A nanobody against a Xanthomonadaceae diguanylate cyclase

The surface this nanobody covers on a Xanthomonadaceae diguanylate cyclase is built mostly from helices, with contributions from strands and loops. It mixes hydrophobic side chains with acidic and basic ones. All structures and outcomes here are a computer model's view of the interface, and none was measured in a lab.

Target sequence: MIFEQARELAMLRSLRELQDVAEARRHADESENRMRHLAEQASRDALTGVFNRHQLGTALAHEFELATRQAWPLSIAFIDLDDFKRVNDAHGHLVGDEVLRNFAQTLQRMVRTSDLVARYGGEEFLVILPNTTAEAALMVIERILAETARTPMAQLPGGPLHITFSAGLATHGGGDRQFESIEHLLQAADTTLYRSKHRGRNRVTAYDATEVPAQPTPRAH

Starting nanobody: QVQLQESGGGLVQAGGSLKLSCTASGLVFSLYSMGWFRQIARKKREFVASISSVDGSTNYLDSVKGRFIISRDDAKNTLYLQMNSLKPEDTAVYYCAADFFPRGGPFESRIDYWGQGTQVTVSS

This is the structural model for those sequences.
Amino acid sequence: MIFEQARELAMLRSLRELQDVAEARRHADESENRMRHLAEQASRDALTGVFNRHQLGTALAHEFELATRQAWPLSIAFIDLDDFKRVNDAHGHLVGDEVLRNFAQTLQRMVRTSDLVARYGGEEFLVILPNTTAEAALMVIERILAETARTPMAQLPGGPLHITFSAGLATHGGGDRQFESIEHLLQAADTTLYRSKHRGRNRVTAYDATEVPAQPTPRAH
Amino acid sequence: QVQLQESGGGLVQAGGSLKLSCTASGLVFSLYSMGWFRQIARKKREFVASISSVDGSTNYLDSVKGRFIISRDDAKNTLYLQMNSLKPEDTAVYYCAADFFPRGGPFESRIDYWGQGTQVTVSS
Repeated sequence: MIFEQARELAMLRSLRELQDVAEARRHADESENRMRHLAEQASRDALTGVFNRHQLGTALAHEFELATRQAWPLSIAFIDLDDFKRVNDAHGHLVGDEVLRNFAQTLQRMVRTSDLVARYGGEEFLVILPNTTAEAALMVIERILAETARTPMAQLPGGPLHITFSAGLATHGGGDRQFESIEHLLQAADTTLYRSKHRGRNRVTAYDATEVPAQPTPRAH
Repeated sequence: QVQLQESGGGLVQAGGSLKLSCTASGLVFSLYSMGWFRQIARKKREFVASISSVDGSTNYLDSVKGRFIISRDDAKNTLYLQMNSLKPEDTAVYYCAADFFPRGGPFESRIDYWGQGTQVTVSS
């Protein structure tokens, strides 16, 4: 009788200890899930799901360091959607948001798993192509350009909406050009994007250090 | 999580000097153009100074030019504002600001992060 009661009490204590362990694990799992969601919110653009500006900076710093250390080429493409303001003006921001989502999905589908897509701002994106030469990166961006032009970015009552983009491509390393810093690489891509816009949009231009930057010519008298 | 934390504010006599600091965490500091803004009570924040991430070029509000010096130390993730020859009209809350690789020039289109501010009070 007494031994049966002691055994029953010991078993109840063991069951309570198992319940306490299970409760602690459930709380730990919930905390990990909450932290993961916060990290995703801190790194991803809410509209498009690609990297946001903050994560773009972190990713680019990592890839630039790795490319420099490993002597691999690193290509980046700075992208502006052509005439995006006119889309918003003509069709409203809900259609503009649909265009941005669909364009971002097109970028994601057409790059490799190791490649990175980020939204820099309103209609501006950046693609990071690790271990990718200027020639290979140009081919990738040209394929995306062609696909974007033929893929509807929104559905309107009058039919599908198509859009084009302009891009500037710059490459660090790989027996080509070494940039002093990430900032110089970004500036090269941005200056080159400006050239694509002024050459008629709907195109990608590769950075060429021998070209004079496009600037307004001073008026002579 | 990005944080900009200002320090170095306080009370100073007219003609005196203060040096503000802003320490950044949770970002790749060298990729951000940095700036100082100030807010006088019941007024909009006004631009004071900026320093570019690309070439280190600086820009100043006309009324502080020659008296304030902006600088940055990327190794310490820290922005500075040396304020000399302080005047009562410089009394404000000073804010640190960060702008990721601005394409049109620092702080012309957006500001990505703000600090919490530090009070500077210049007595006559």

Residues are numbered sequentially along each chain, and every swap is in the binder. The starting design reaches the target mainly through its first and third binding loops, CDR1 and CDR3, with CDR2 at the edge.

The first mutant changes Ser53 to Pro in CDR2 and Phe101 to Tyr in CDR3, and the predicted consequence for complex formation is a large loss. Ser53 only grazes the target's Glu183, whereas Phe101 lies against the target's Phe78, Leu186, Gln187 and Asp190. The mutant cannot be placed reliably on the target. An added hydroxyl may be hard to bury, or proline may distort CDR2.

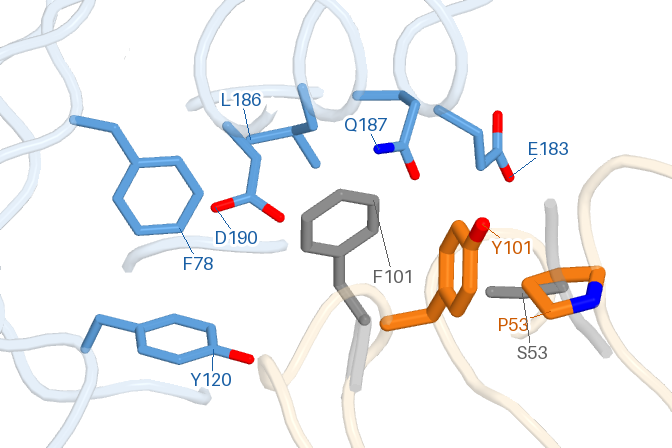
Phe101 to Tyr and Ser53 to Pro on the earlier pose, with old side chains gray, new ones orange, and target residues including Phe78, Glu183 and Leu186 blue. The close-ups each come from a single predicted structure, whose polar contacts are dashed; a bond that most other predictions lack is treated as absent in the text.

When introduced into the starting design, Ser30 to Tyr in CDR1 and Asp99 to Met in CDR3 impair predicted binding. Ser30's hydrogen bond to the target's Glu183 becomes simple packing, and Met99 offers no lasting contact in place of Asp99's salt bridge to the target's Arg53. The binder's Phe100 also shifts its backbone hydrogen bond from target Arg53 to Tyr120. Either lost polar pairing could contribute.

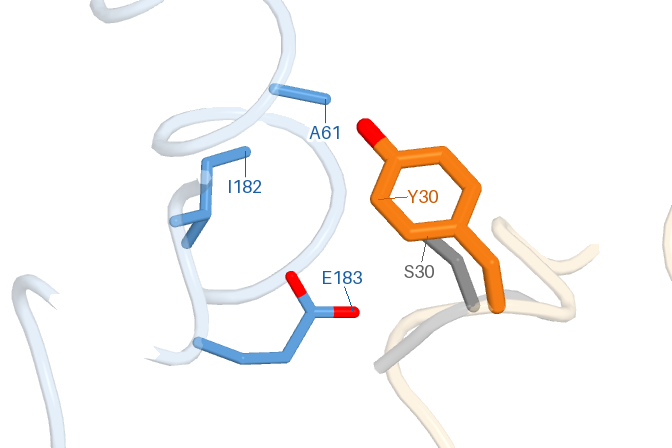
Ser30 to Tyr, with target Ala61, Ile182 and Glu183.

For this binder, Ser30 to Lys with Arg103 to Met in CDR3 is expected to hinder binding severely. Arg103 forms salt bridges with an acidic cluster on the target, Asp80, Glu124 and Asp190, which neutral methionine cannot do. That is a plausible cause, but no dependable complex emerges, and the lysine may share the blame.

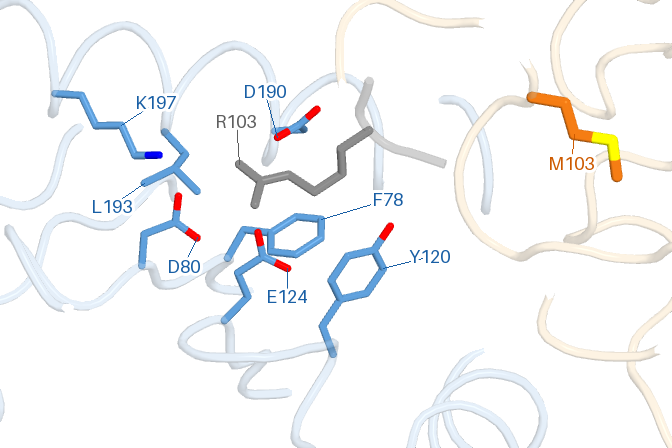
Arg103 to Met on the earlier pose, near target Asp80, Glu124 and Asp190.

In the presence of Ser53 to Thr and the CDR3 swap Arg110 to Tyr, modelled binding appears greatly diminished. Arg110 rests against the target's Arg53, despite their like charges, and hydrogen-bonds to the backbone of target Tyr120. A rigid ring may be unable to reproduce that arrangement, though the mutant's placement is too uncertain to tell.

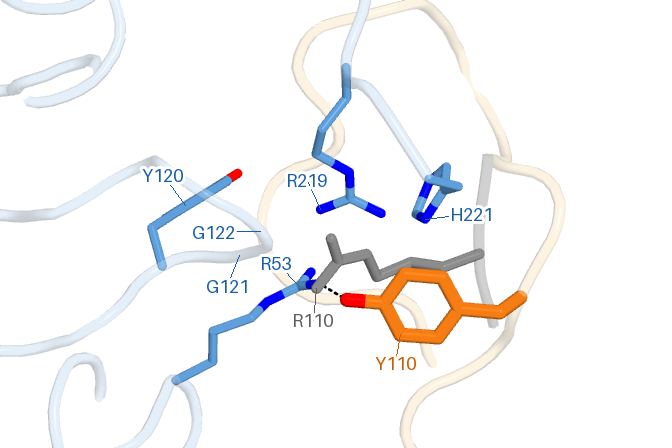
Arg110 to Tyr, near target Arg53, Tyr120 and Gly121.

Changing Gly26 to Asn in CDR1 and Arg110 to Glu brings a large predicted loss, with no trustworthy bound structure. Glutamate looks like a natural partner for the target's Arg53, but it cannot donate arginine's hydrogen bond to the target backbone. Gly26, whose own backbone bonds to the target's His54, may also need its flexibility. Removing an apparent charge repulsion does not guarantee a better design.

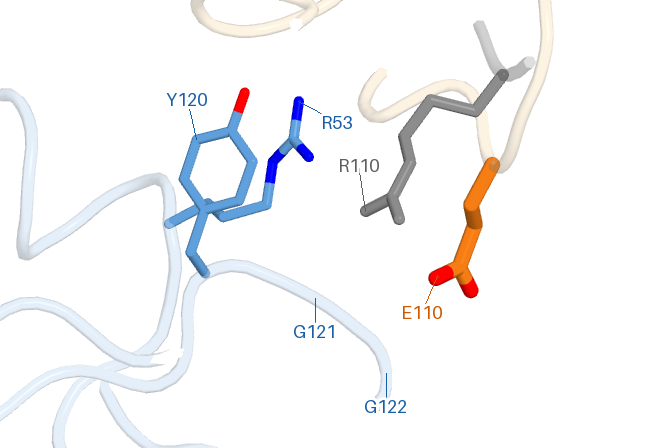
Arg110 to Glu, near target Arg53, Tyr120 and Gly122.

Introduced together, Leu31 to Arg in CDR1 and Ser53 to Ala sharply impair computed binding. Leu31 nestles against the target's Gly57, Ile182 and Glu183. Arginine might pair with the glutamate, but it also pushes a long, charged side chain into a partly hydrophobic spot. A poor fit there is only an inference, since the mutant finds no convincing position.

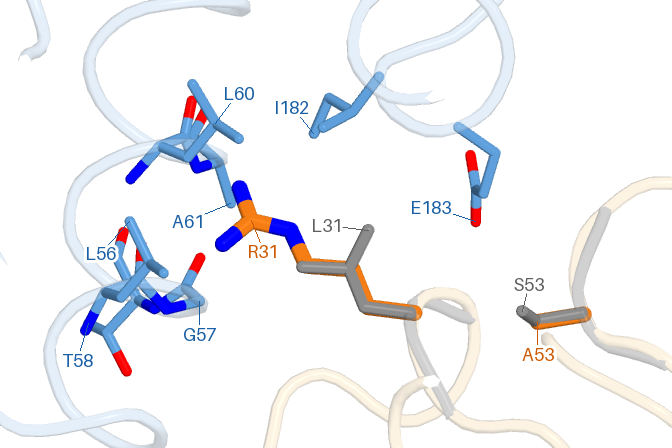
Leu31 to Arg and Ser53 to Ala on the earlier pose, near target Gly57, Ile182 and Glu183.

Gly105 to Thr and Ser109 to Gln, both in CDR3, are predicted to help binding. Neither position holds a stable contact with the target before or after, so the contacts do not explain the gain. Replacing a glycine might steady the loop. This mutant becomes the best design so far, and both swaps carry forward.

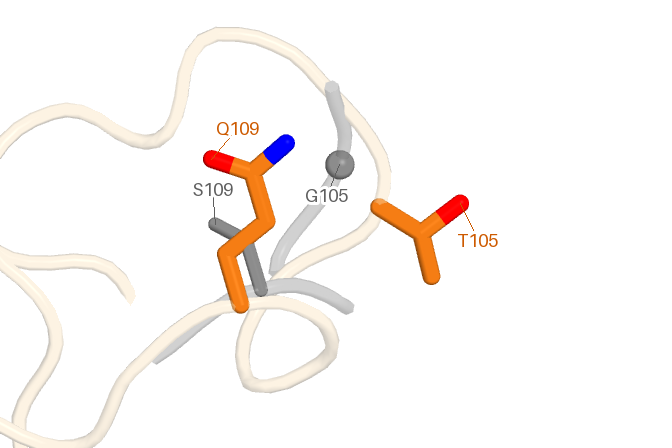
Gly105 to Thr and Ser109 to Gln, with no target residue near enough to draw.

With Phe100 to Leu and Asp112 to Phe added in CDR3, predicted binding appears much diminished. Phe100 lies across the target's Arg53, Leu56, Gly57 and Tyr120, and Asp112 forms a salt bridge with that same arginine. The mutant gives up both the original ring and the charge, and it yields no reliable complex from which to judge them separately.

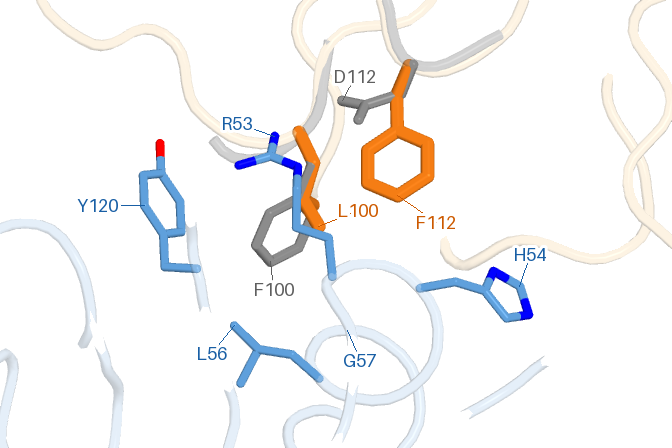
Phe100 to Leu and Asp112 to Phe on the earlier pose, near target Arg53, Leu56 and Tyr120.

For Val54 to Ile in CDR2 and Pro102 to Leu in CDR3, the computed consequence is a large loss. Val54 only brushes the target's His184 and Gln187, as Pro102 does the target's Tyr120. Such light contacts hardly explain why the mutant cannot be placed with confidence. Proline may be shaping the backbone between the binder's Phe101 and Arg103.

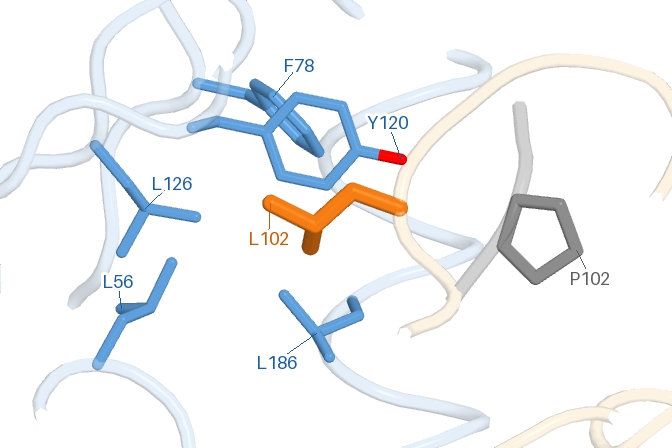
Pro102 to Leu on the earlier pose, near target Leu56, Phe78 and Tyr120.

When introduced into the best design so far, Ser52 to Asn in CDR2 and Phe100 to Leu improve predicted binding. Position 52 has no persistent target contact in either form. Leu100 keeps the backbone hydrogen bond and packing with the target's Arg53 but loses the ring's other packing, so the contacts offer no clear reason for the gain. Both swaps are kept. Because leucine is tolerated here, Asp112 to Phe becomes the likelier cause of the earlier loss involving Leu100.

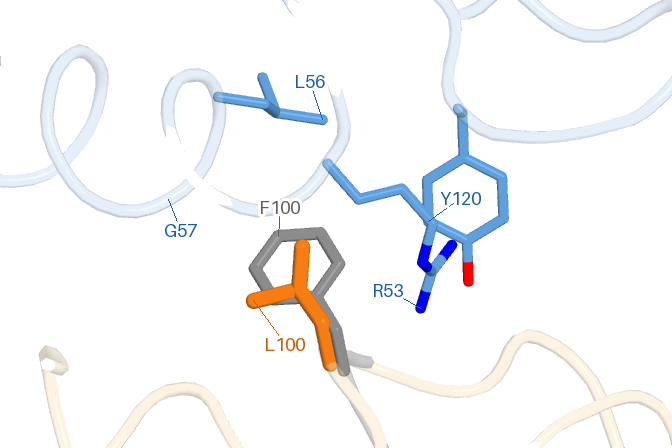
Phe100 to Leu, with target Arg53, Leu56, Gly57 and Tyr120.

For this updated binder, Val54 to Thr with Pro102 to Tyr strongly hinders modelled binding. Both original residues only skim the target, and the mutant has no well-defined bound position. Each replacement of Pro102 has come with a large loss, which fits a structural role, although each also came with a change at Val54.

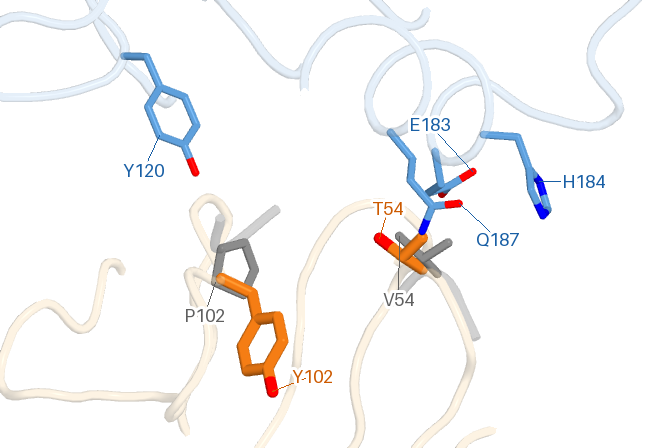
Val54 to Thr and Pro102 to Tyr on the earlier pose, near target Tyr120, His184 and Gln187.

In the presence of Ser53 to His and Val54 to Asn, computed binding appears diminished. Asn54 gains a hydrogen bond to the target's Gln187 and Leu100 picks up packing against target Gly57, while His53 loses serine's faint contact with target Glu183. The new bond may not repay the cost of stripping water from polar groups, or histidine may be too bulky.

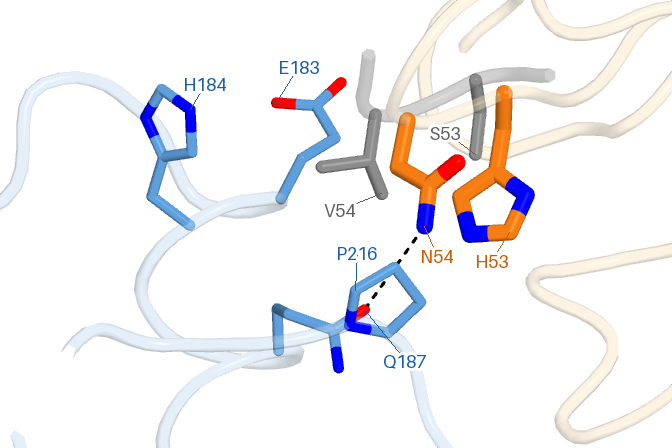
Val54 to Asn and Ser53 to His, near target Glu183, His184 and Gln187.

Swapping Phe101 to Trp and Arg103 to Tyr gives a large loss in predicted complex formation. Tryptophan may overfill the space beside the target's Phe78 and Leu186, and tyrosine cannot form salt bridges with the acidic cluster. No credible complex is available to check either idea, but both agree with the earlier mutants at these positions.

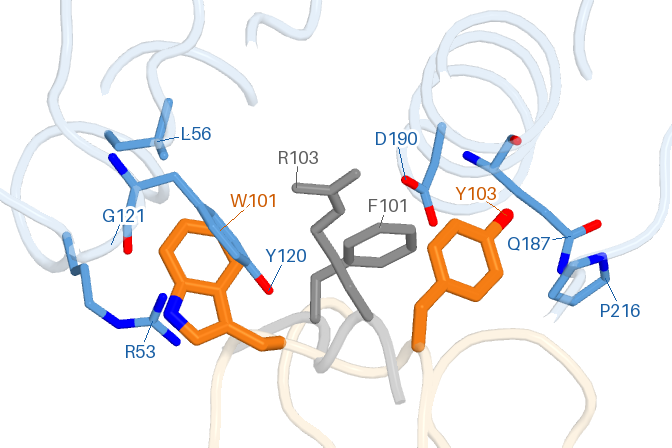
Arg103 to Tyr and Phe101 to Trp on the earlier pose, near target Tyr120, Gln187 and Asp190.

Introducing Ser30 to Asp and Leu100 to Gln is expected to impair binding greatly. Aspartate puts a negative charge where serine hydrogen-bonds to the target's Glu183, and glutamine puts a polar amide where leucine lies along the target's Arg53. Either could be costly, and the mutant's position on the target remains unresolved.

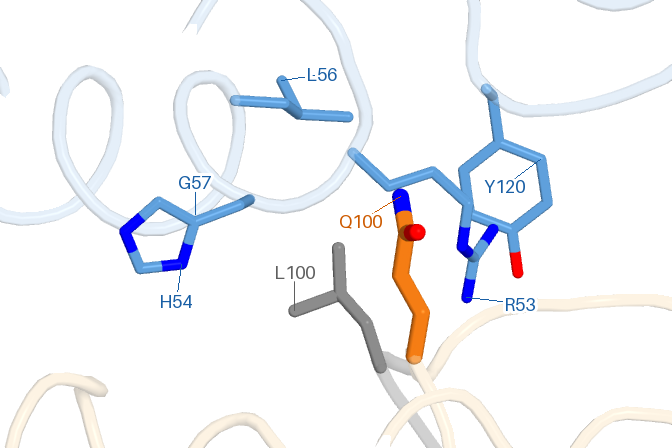
Leu100 to Gln on the earlier pose, near target Arg53, Leu56 and Tyr120.

Val28 to Thr in CDR1, paired with Ser53 to Thr, helps predicted binding. Thr28 sits against the target's Ala61 as valine did, and Thr53 still only grazes target Glu183. Elsewhere, Leu100 gains packing against target Gly57, and Arg103 is no longer close to the positive charge of target Arg219. These shifts may contribute, though neither swap can be credited alone. Both are kept, and the tolerance of Thr53 points to Arg110 to Tyr as the likelier problem in that earlier pair.

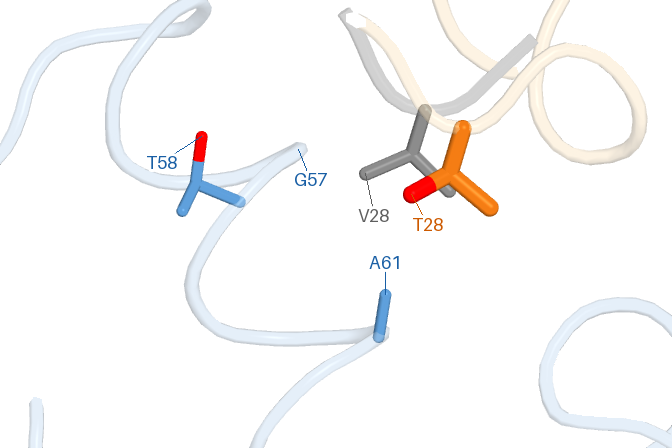
Val28 to Thr, with target Gly57, Thr58 and Ala61.

This mutant is the best design overall, carrying Val28 to Thr, Ser52 to Asn, Ser53 to Thr, Phe100 to Leu, Gly105 to Thr and Ser109 to Gln. Its interface is modelled with confidence, and its predicted binding is far better than that of the starting design.

Final nanobody: QVQLQESGGGLVQAGGSLKLSCTASGLTFSLYSMGWFRQIARKKREFVASINTVDGSTNYLDSVKGRFIISRDDAKNTLYLQMNSLKPEDTAVYYCAADLFPRGTPFEQRIDYWGQGTQVTVSS

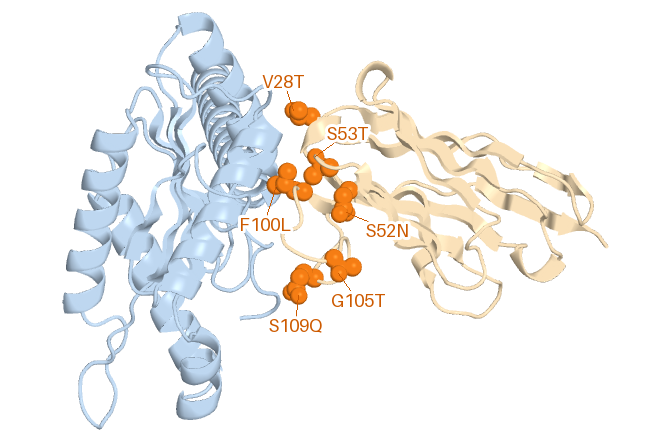
The whole final complex, with the target pale blue, the binder pale orange and the side chains that differ from the start as orange spheres.

Against this target, the predictions favor an interface carried by CDR3. The binder's Arg103 meets the target's Asp80, Glu124 and Asp190, while its Phe101 fits against target Phe78 and Leu186. Around the target's Arg53, the preferred binder residues are aspartates at 99 and 112, arginine at 110 and a hydrophobic side chain at 100, where leucine suffices. In CDR1, they are a small, neutral hydrogen-bonding residue at 30 and leucine at 31.

The predictions argue against removing those salt bridges, enlarging Phe101, replacing Pro102 or Arg110, and placing charges at 30 or 31, although every swap was tested with a partner. They favor keeping the charged contacts and Phe101 intact while making modest changes around them, mostly to neutral polar side chains at or beyond the rim of the interface.